# Reading an antibody interface on ORF060

The surface that this antibody Fv covers on ORF060, a protein from Bacilli, is largely helical. It joins a stretch near the N-terminus to a patch near the C-terminus and mixes charged, polar and nonpolar side chains.

Target: MDTNKLKSKLVYNKIDPSTLLDSLKEKGINISKSSYYKRMRGEVEFSLSEIRSIADILELTPEEIMDIFFN

Starting antibody: VH: EVKLEESGGGLVQPGGSMKLSCAASGFHFGLRFLDWVRQSPEKGLEWVAEIKIKKDNYATNYAESVKGRFTISRDDSRSVVYLQMNNLKPEDTGIYYCTGRPYRYWGQGTTLTVSS VL: DIVLTQSPASLAVSLGQRATISCRASESVIKEGFEMLNWFQQKAGQPPKFLIYAASRLHSGVPARFSGSGSGTDFSLIIHPVEEDDTAVYFCQQDAGETSTFGGGTKLEIK

The predicted pose of the binder on its target:
Amino acid sequence: MDTNKLKSKLVYNKIDPSTLLDSLKEKGINISKSSYYKRMRGEVEFSLSEIRSIADILELTPEEIMDIFFN
Amino acid sequence: EVKLEESGGGLVQPGGSMKLSCAASGFHFGLRFLDWVRQSPEKGLEWVAEIKIKKDNYATNYAESVKGRFTISRDDSRSVVYLQMNNLKPEDTGIYYCTGRPYRYWGQGTTLTVSS
Amino acid sequence: DIVLTQSPASLAVSLGQRATISCRASESVIKEGFEMLNWFQQKAGQPPKFLIYAASRLHSGVPARFSGSGSGTDFSLIIHPVEEDDTAVYFCQQDAGETSTFGGGTKLEIK
Repeated sequence: MDTNKLKSKLVYNKIDPSTLLDSLKEKGINISKSSYYKRMRGEVEFSLSEIRSIADILELTPEEIMDIFFN
Repeated sequence: EVKLEESGGGLVQPGGSMKLSCAASGFHFGLRFLDWVRQSPEKGLEWVAEIKIKKDNYATNYAESVKGRFTISRDDSRSVVYLQMNNLKPEDTGIYYCTGRPYRYWGQGTTLTVSS
Repeated sequence: DIVLTQSPASLAVSLGQRATISCRASESVIKEGFEMLNWFQQKAGQPPKFLIYAASRLHSGVPARFSGSGSGTDFSLIIHPVEEDDTAVYFCQQDAGETSTFGGGTKLEIK
């Protein structure tokens, strides 16, 4: 995963981490703030269901999903 | 499919009022800041107003040229953004687009003409 | 408001050559470590089309002959090689401050 590309999408879309985590929770995905930052540091990988939900929230194209998560 | 459809433009006299609407679909409307951007031959593209999301208490920002005359609002349940425009001036003439941040999605716009 | 000054106002470039369009910001457009400077293409009778975000990142589906560079206050859009389809007006836009602002535009013609 390219964390810098993911962060750029969040900043550009004006979606802060709390908004992202709240939106994930509405989709049945519960990630604590500390667990989120572990993923952003590369210490833990996002699951496929987490990737799918993040991609939906950020409205990523298939090309962007591959470029960010499956490099 | 993302769709943005602006409406409510037309011809109006200086000093008049007009309300624009924008119906949106195909994206997460409640997660996006929404903007009005206008375009004229004289000024090109010009940002007009922004409205933030529920978590930000729907805070708004305006271009200096429209402050006190224009009001942006949104209805998240209907996925609609509005622009109330009062005390209209000839320099407000242009094509008005609604768009969300980032400005990836654009409709065809609605034309406002302010002329006597 | 952050003022964006584009130059030149218009240019004509031969097919296959390089077009370089400048955008200068009156103050820094950095927010959270990213240059909040974007580029748009607008063809006659159409709404703007999103090309580049964060100064240098291509939007999905944009041809690789488009590139962006710059930092701080000085930015460039580069089109190389220029194709017939690139005839348009190009705008920079910033999203760093409380207000969003656009450059005045640069008209590109293929000669």

All structures and binding effects described here come from computer prediction, not from experiments. Residues are numbered sequentially along each chain, without an antibody numbering scheme. Each mutant is compared with the parent, the best design so far, and replaces it only if predicted to be better.

## 1. Position 28 in CDR-H1

Problem: What does heavy-chain His28→Ser do to binding?

Solution: It is predicted to weaken binding. Histidine hydrogen-bonds to target Asp56 and rests against target Asp56, Ile57 and Glu59. Serine keeps only the backbone hydrogen bond to Glu59, apparently being too short to cover this patch.

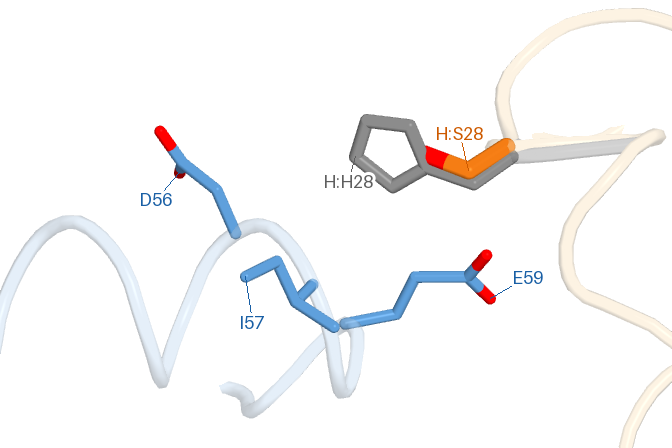
Heavy-chain His28→Ser beside target Asp56, Ile57 and Glu59, with the old side chain gray, the new one orange and target residues blue. In every panel, a dashed line is a polar contact in that particular model; the text follows the consensus of the predictions, so the two can differ.

## 2. CDR-H3 and CDR-L3

Problem: How does heavy-chain Pro102→Val + light-chain Asp95→Asn fare?

Solution: Predicted affinity falls. Valine shifts the contact at position 102 from target Tyr12 and Asn13 to Asn13 and Lys14. Uncharged asparagine gives up aspartate's salt bridge and backbone hydrogen bond to target Lys14, although heavy-chain Glu50 now pairs with that lysine. Either mutation could be responsible.

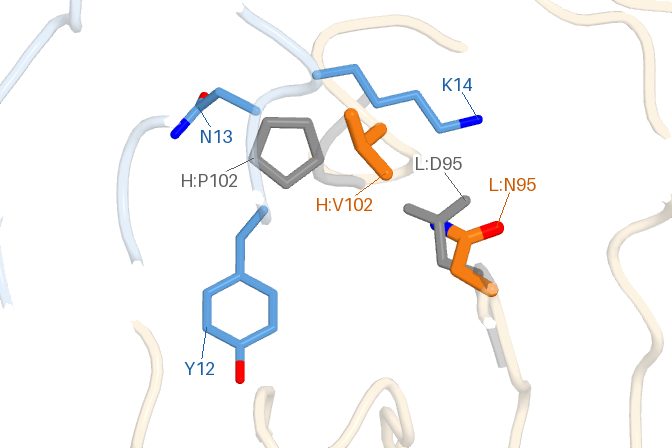
Heavy-chain Pro102→Val + light-chain Asp95→Asn, with target Tyr12, Asn13 and Lys14.

## 3. Position 32 in CDR-L1

Problem: Does light-chain Glu32→Gln make a difference?

Solution: The mutation is predicted to be neutral. Both side chains lie against target Val11. They are similar in shape and valine is nonpolar, so the charge probably adds little to this contact.

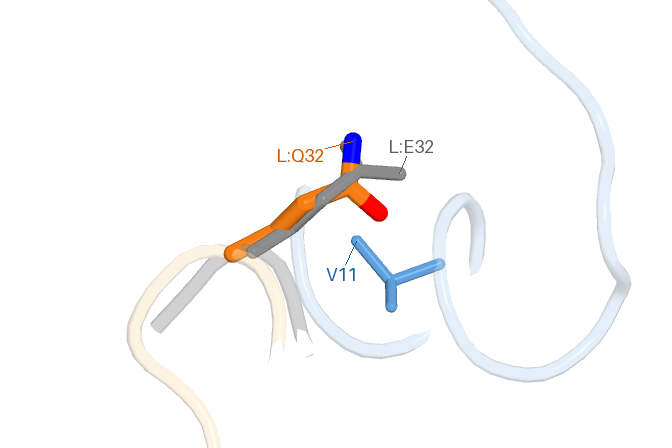
Light-chain Glu32→Gln next to target Val11.

## 4. Position 53 in the light-chain framework

Problem: What follows from light-chain Tyr53→Gln?

Solution: Predicted affinity stays about the same. Tyrosine leans on target Lys9 and Tyr12, while glutamine reaches only Tyr12. The aromatic ring and its contact with the lysine appear dispensable.

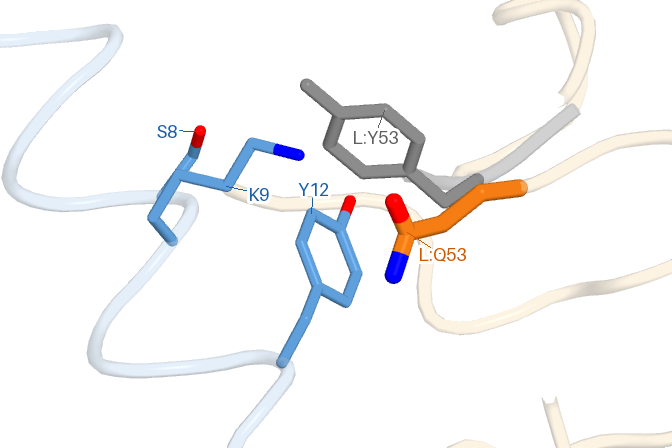
Light-chain Tyr53→Gln with target Ser8, Lys9 and Tyr12.

## 5. The same framework position

Problem: And what of light-chain Tyr53→Asn?

Solution: This too is predicted to be neutral. The shorter amide loses target Lys9 and only grazes target Tyr12. Even close contact with that tyrosine seems optional here, perhaps because other binder residues, such as light-chain Phe50, also cover it.

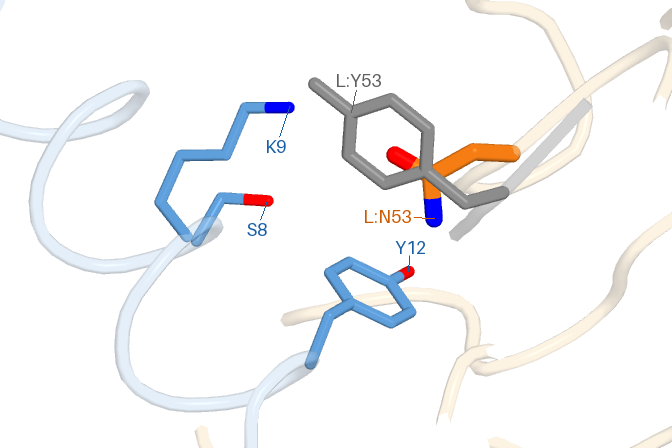
Light-chain Tyr53→Asn with target Ser8, Lys9 and Tyr12.

## 6. Position 103 in CDR-H3

Problem: How does binding respond to heavy-chain Tyr103→His?

Solution: The predicted effect is negligible. Tyrosine just brushes target Tyr12, and histidine makes no lasting contact with the target, so there is probably little to lose.

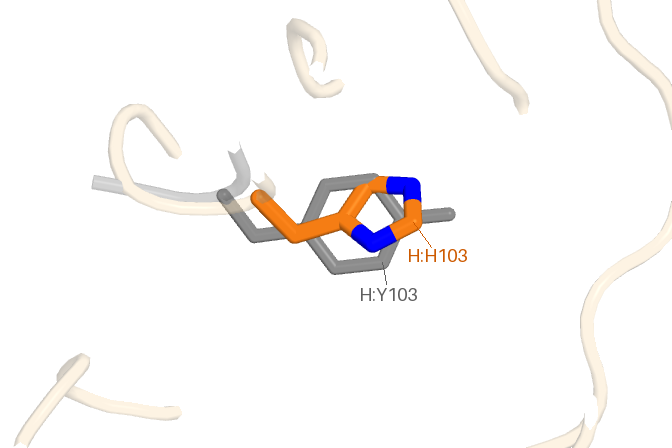
Heavy-chain Tyr103→His, with no target residue near enough to be drawn.

## 7. Position 102 in CDR-H3

Problem: What is the effect of heavy-chain Pro102→Ala?

Solution: It is predicted to strengthen binding. Alanine touches target Tyr12 and Asn13 more lightly than proline does, but its surroundings change. Heavy-chain Glu50 gains a salt bridge to target Lys14, while heavy-chain Arg101 and light-chain Lys31 no longer hold their positive charges near that lysine. Heavy-chain Arg32 adds a hydrogen bond to the backbone of target Leu58.

Removing proline's rigid ring may let the loop settle more favorably. This mutant becomes the parent.

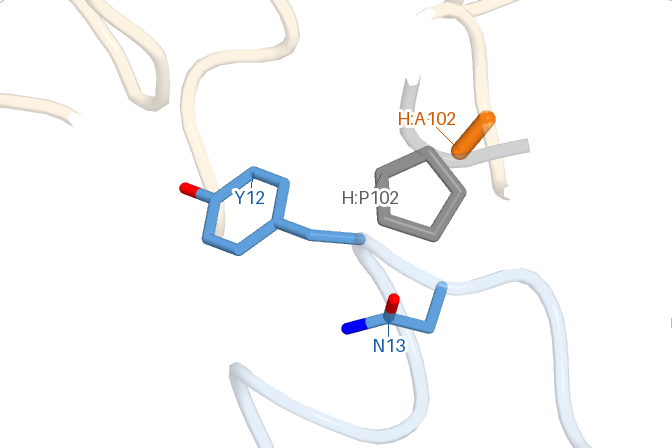
Heavy-chain Pro102→Ala beside target Tyr12 and Asn13.

## 8. Position 32 in CDR-H1

Problem: What happens with heavy-chain Arg32→Val?

Solution: The mutation is predicted to be deleterious. Arginine spans the site, hydrogen-bonding to target Asn13 and the backbone of target Leu58 and forming a salt bridge with target Glu59. Short, nonpolar valine makes no stable contact. Heavy-chain Arg101 and Tyr105 pick up hydrogen bonds to target Asn13 and Glu59, respectively, but these apparently cannot compensate.

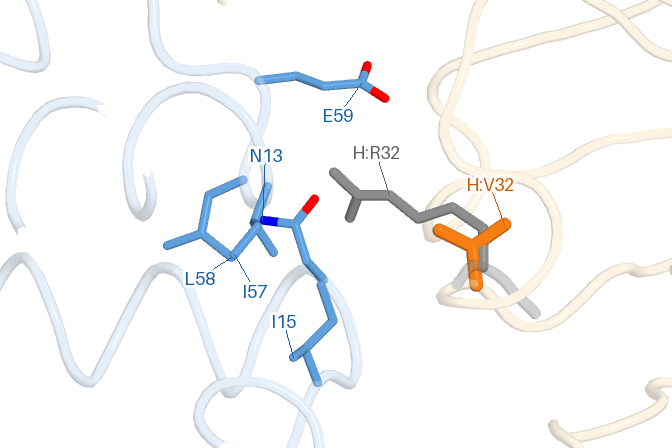
Heavy-chain Arg32→Val with target Asn13, Ile15, Ile57, Leu58 and Glu59.

## 9. CDR-H1 and CDR-L1

Problem: How does heavy-chain Phe27→His + light-chain Phe34→Leu compare with the parent?

Solution: Predicted affinity falls sharply. Light-chain Phe34 lies along target Asn4, Lys7, Ser8, Val11 and Tyr12, whereas the smaller leucine keeps only Ser8 and Val11. Heavy-chain Phe27 hardly reaches target Glu59. Its replacement hydrogen-bonds to target Asp56, but neighboring heavy-chain His28 loses its hold on Glu59. This mutant alone cannot apportion the loss between the mutations.

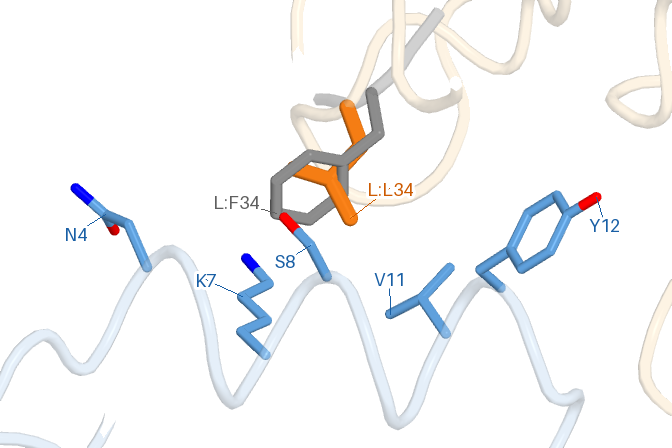
Light-chain Phe34→Leu with target Asn4, Lys7, Ser8, Val11 and Tyr12.

## 10. CDR-H1 and CDR-H3

Problem: What comes of heavy-chain His28→Lys + Arg104→Leu?

Solution: The predicted effect is positive. Lysine preserves histidine's coverage of target Asp56, Ile57 and Glu59, and trades a hydrogen bond to the Asp56 backbone for a salt bridge with its side chain. A long, positive residue plausibly suits this acidic patch. At position 104, the parent's arginine only skims target Tyr12 and Asn13, and leucine only skims Tyr12.

Neither mutation is tested alone, so the credit belongs to the pair. Both pass into the new parent.

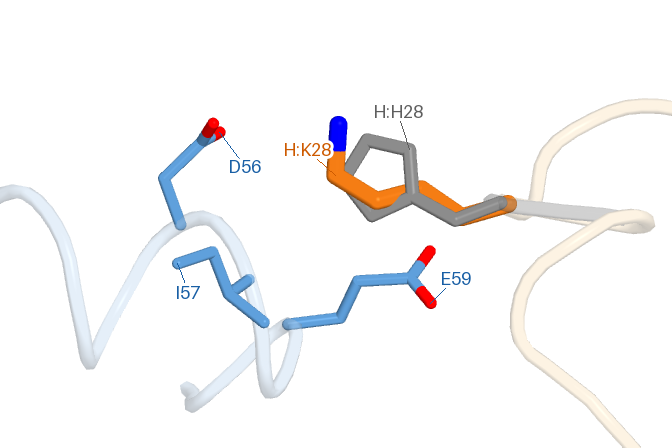
Heavy-chain His28→Lys beside target Asp56, Ile57 and Glu59.

## 11. Back to light-chain position 53

Problem: What does the larger ring of light-chain Tyr53→Trp do?

Solution: Binding is predicted to be essentially unchanged. Tryptophan keeps tyrosine's contacts with target Lys9 and Tyr12 and adds target Ser8, which light-chain Arg57 gives up. With glutamine and asparagine also tolerated, this position seems indifferent to size.

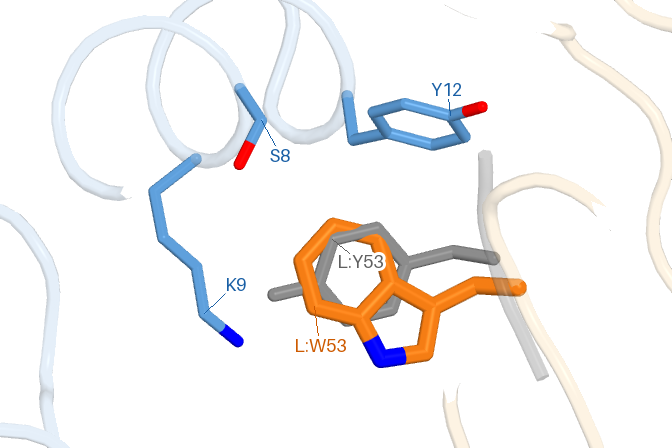
Light-chain Tyr53→Trp with target Ser8, Lys9 and Tyr12.

## 12. Position 27 in CDR-H1

Problem: How does heavy-chain Phe27→His behave on its own?

Solution: It is predicted to be strongly deleterious. Histidine actually sits closer against target Glu59 than phenylalanine does. However, heavy-chain Lys28 loses target Ile57 and approaches the like charge of target Lys27, while heavy-chain Arg32 moves its hydrogen bond from the backbone of target Leu58 to that of Ile57.

Phenylalanine may support the shape of CDR-H1 in a way that a polar ring cannot. This mutation could therefore account for the loss in mutant 9, leaving the effect of light-chain Phe34→Leu unknown.

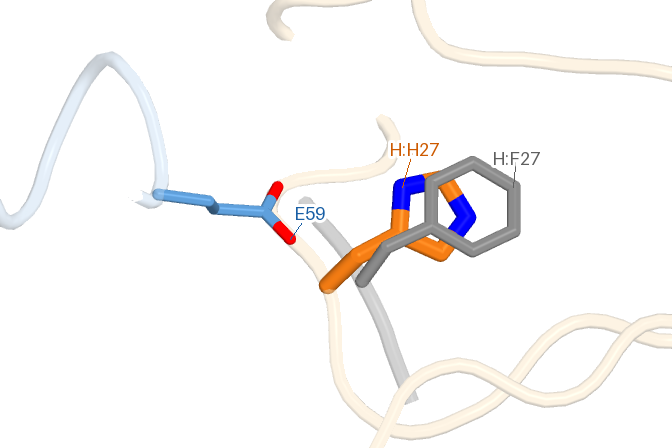
Heavy-chain Phe27→His next to target Glu59.

## 13. Position 53 in CDR-H2

Problem: What is the outcome of heavy-chain Ile53→Trp?

Solution: Binding is predicted to weaken greatly. Tryptophan presses on target Thr19, which isoleucine scarcely meets. Meanwhile, heavy-chain Lys55 loses contact with target Ser18, and heavy-chain Lys28 and Arg32 lose target Ile57 and Leu58, respectively. The bulky ring may displace the surrounding loops.

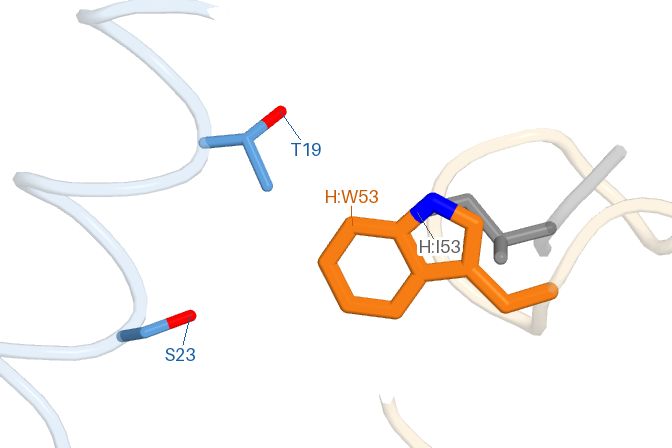
Heavy-chain Ile53→Trp with target Thr19 and Ser23.

## 14. Position 36 in CDR-L1

Problem: Which way, if any, does light-chain Met36→Gln move binding?

Solution: Predicted affinity rises. Methionine rests on target Val11, whereas polar glutamine only grazes target Val11 and Tyr12. Light-chain Arg57 gains contact with target Lys5, but the contacts do not clearly explain the improvement. The mutation is carried forward in the new parent.

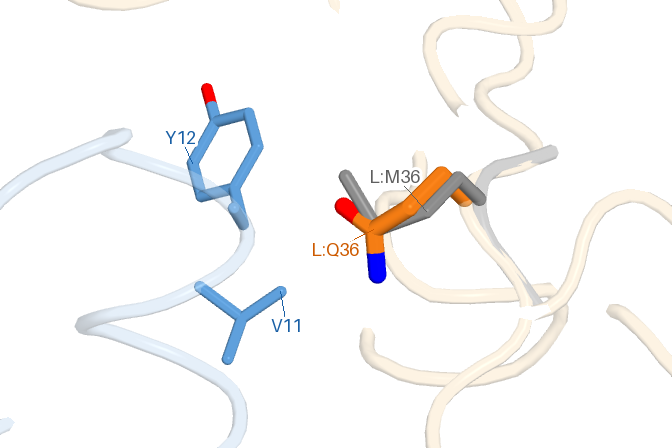
Light-chain Met36→Gln beside target Val11 and Tyr12.

## 15. Position 34 in CDR-L1

Problem: How does light-chain Phe34→Trp fare?

Solution: The predicted effect is negative. Both rings cover target Ser8 and Val11, but tryptophan exchanges target Lys7 for Asn4. The larger ring may fit this helix face less well, though so small a shift in contacts is thin evidence.

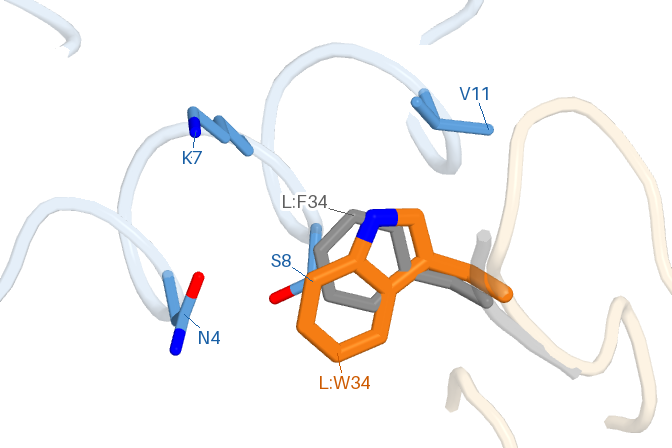
Light-chain Phe34→Trp with target Asn4, Lys7, Ser8 and Val11.

## 16. Back to heavy-chain position 102

Problem: What does heavy-chain Ala102→Met do?

Solution: Predicted affinity drops steeply. In the current parent, alanine nestles against target Tyr12 and hydrogen-bonds to it through the backbone. Methionine keeps both interactions and extends to target Asn13 and Lys14. The extra contact may amount to crowding, which fits alanine's advantage over proline and is compatible with the loss in the valine-containing mutant 2.

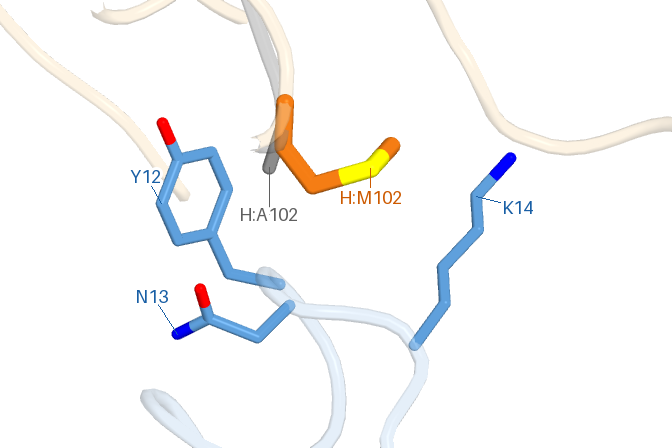
Heavy-chain Ala102→Met with target Tyr12, Asn13 and Lys14.

## 17. Another pair in CDR-H1 and CDR-L1

Problem: What results from heavy-chain Phe27→Tyr + light-chain Asn38→Ser?

Solution: The pair is predicted to weaken binding severely. Before and after, heavy-chain position 27 only brushes target Glu59, and light-chain position 38 only brushes target Tyr12, so the contacts do not explain the loss. The histidine result casts suspicion on position 27, but either mutation could be the cause.

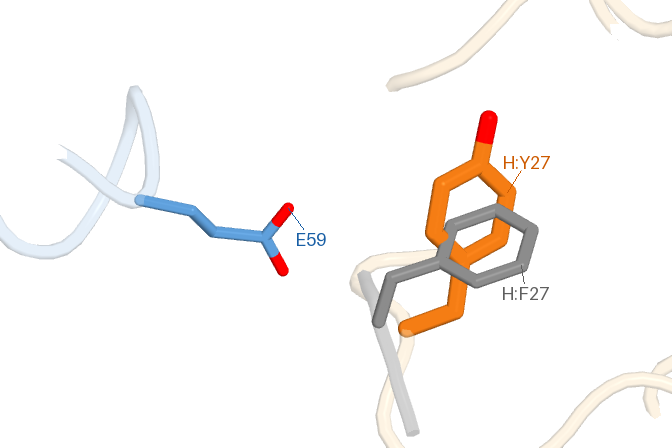
Heavy-chain Phe27→Tyr next to target Glu59.

## The best design

Mutant 14 is the best overall, with a confidently modelled interface and far better predicted binding than the starting antibody. It carries heavy-chain His28→Lys + Pro102→Ala + Arg104→Leu and light-chain Met36→Gln.

Final antibody: VH: EVKLEESGGGLVQPGGSMKLSCAASGFKFGLRFLDWVRQSPEKGLEWVAEIKIKKDNYATNYAESVKGRFTISRDDSRSVVYLQMNNLKPEDTGIYYCTGRAYLYWGQGTTLTVSS VL: DIVLTQSPASLAVSLGQRATISCRASESVIKEGFEQLNWFQQKAGQPPKFLIYAASRLHSGVPARFSGSGSGTDFSLIIHPVEEDDTAVYFCQQDAGETSTFGGGTKLEIK

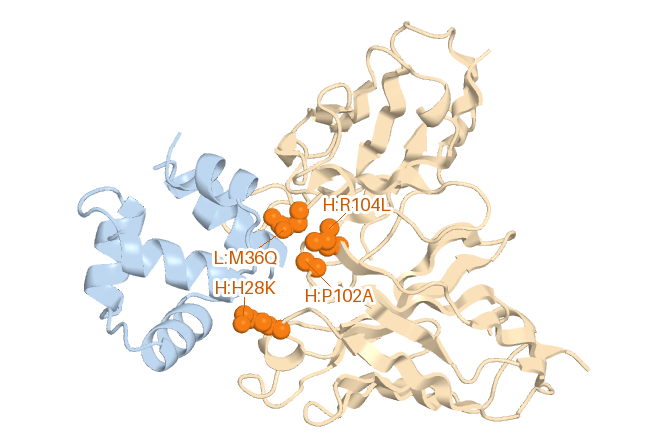
The whole final complex, with the target pale blue, the binder pale orange and side chains that differ from the start shown as orange spheres.

## What this target wants from a binder

The predictions favor long, positive side chains facing target Asp56 through Glu59. Heavy-chain Lys28 covers that patch, and heavy-chain Arg32 links it to target Asn13. They also favor a small residue, alanine, at heavy-chain position 102 beside target Tyr12, and phenylalanine over tryptophan at light-chain position 34 against target Ser8 and Val11. At light-chain position 36, glutamine is preferred to methionine for unclear reasons.

The best model also pairs target Lys14 with heavy-chain Glu50 and light-chain Asp95, and target Asp22 with heavy-chain Lys55, although no mutant tests these salt bridges in isolation. Light-chain positions 32 and 53 and heavy-chain position 103 tolerate the substitutions tried.

The predictions argue against short side chains at heavy-chain positions 28 and 32, bulk at heavy-chain positions 53 and 102, and a more polar ring in place of heavy-chain Phe27. At those last three positions, replacements that touch the target more closely can still lower predicted affinity sharply.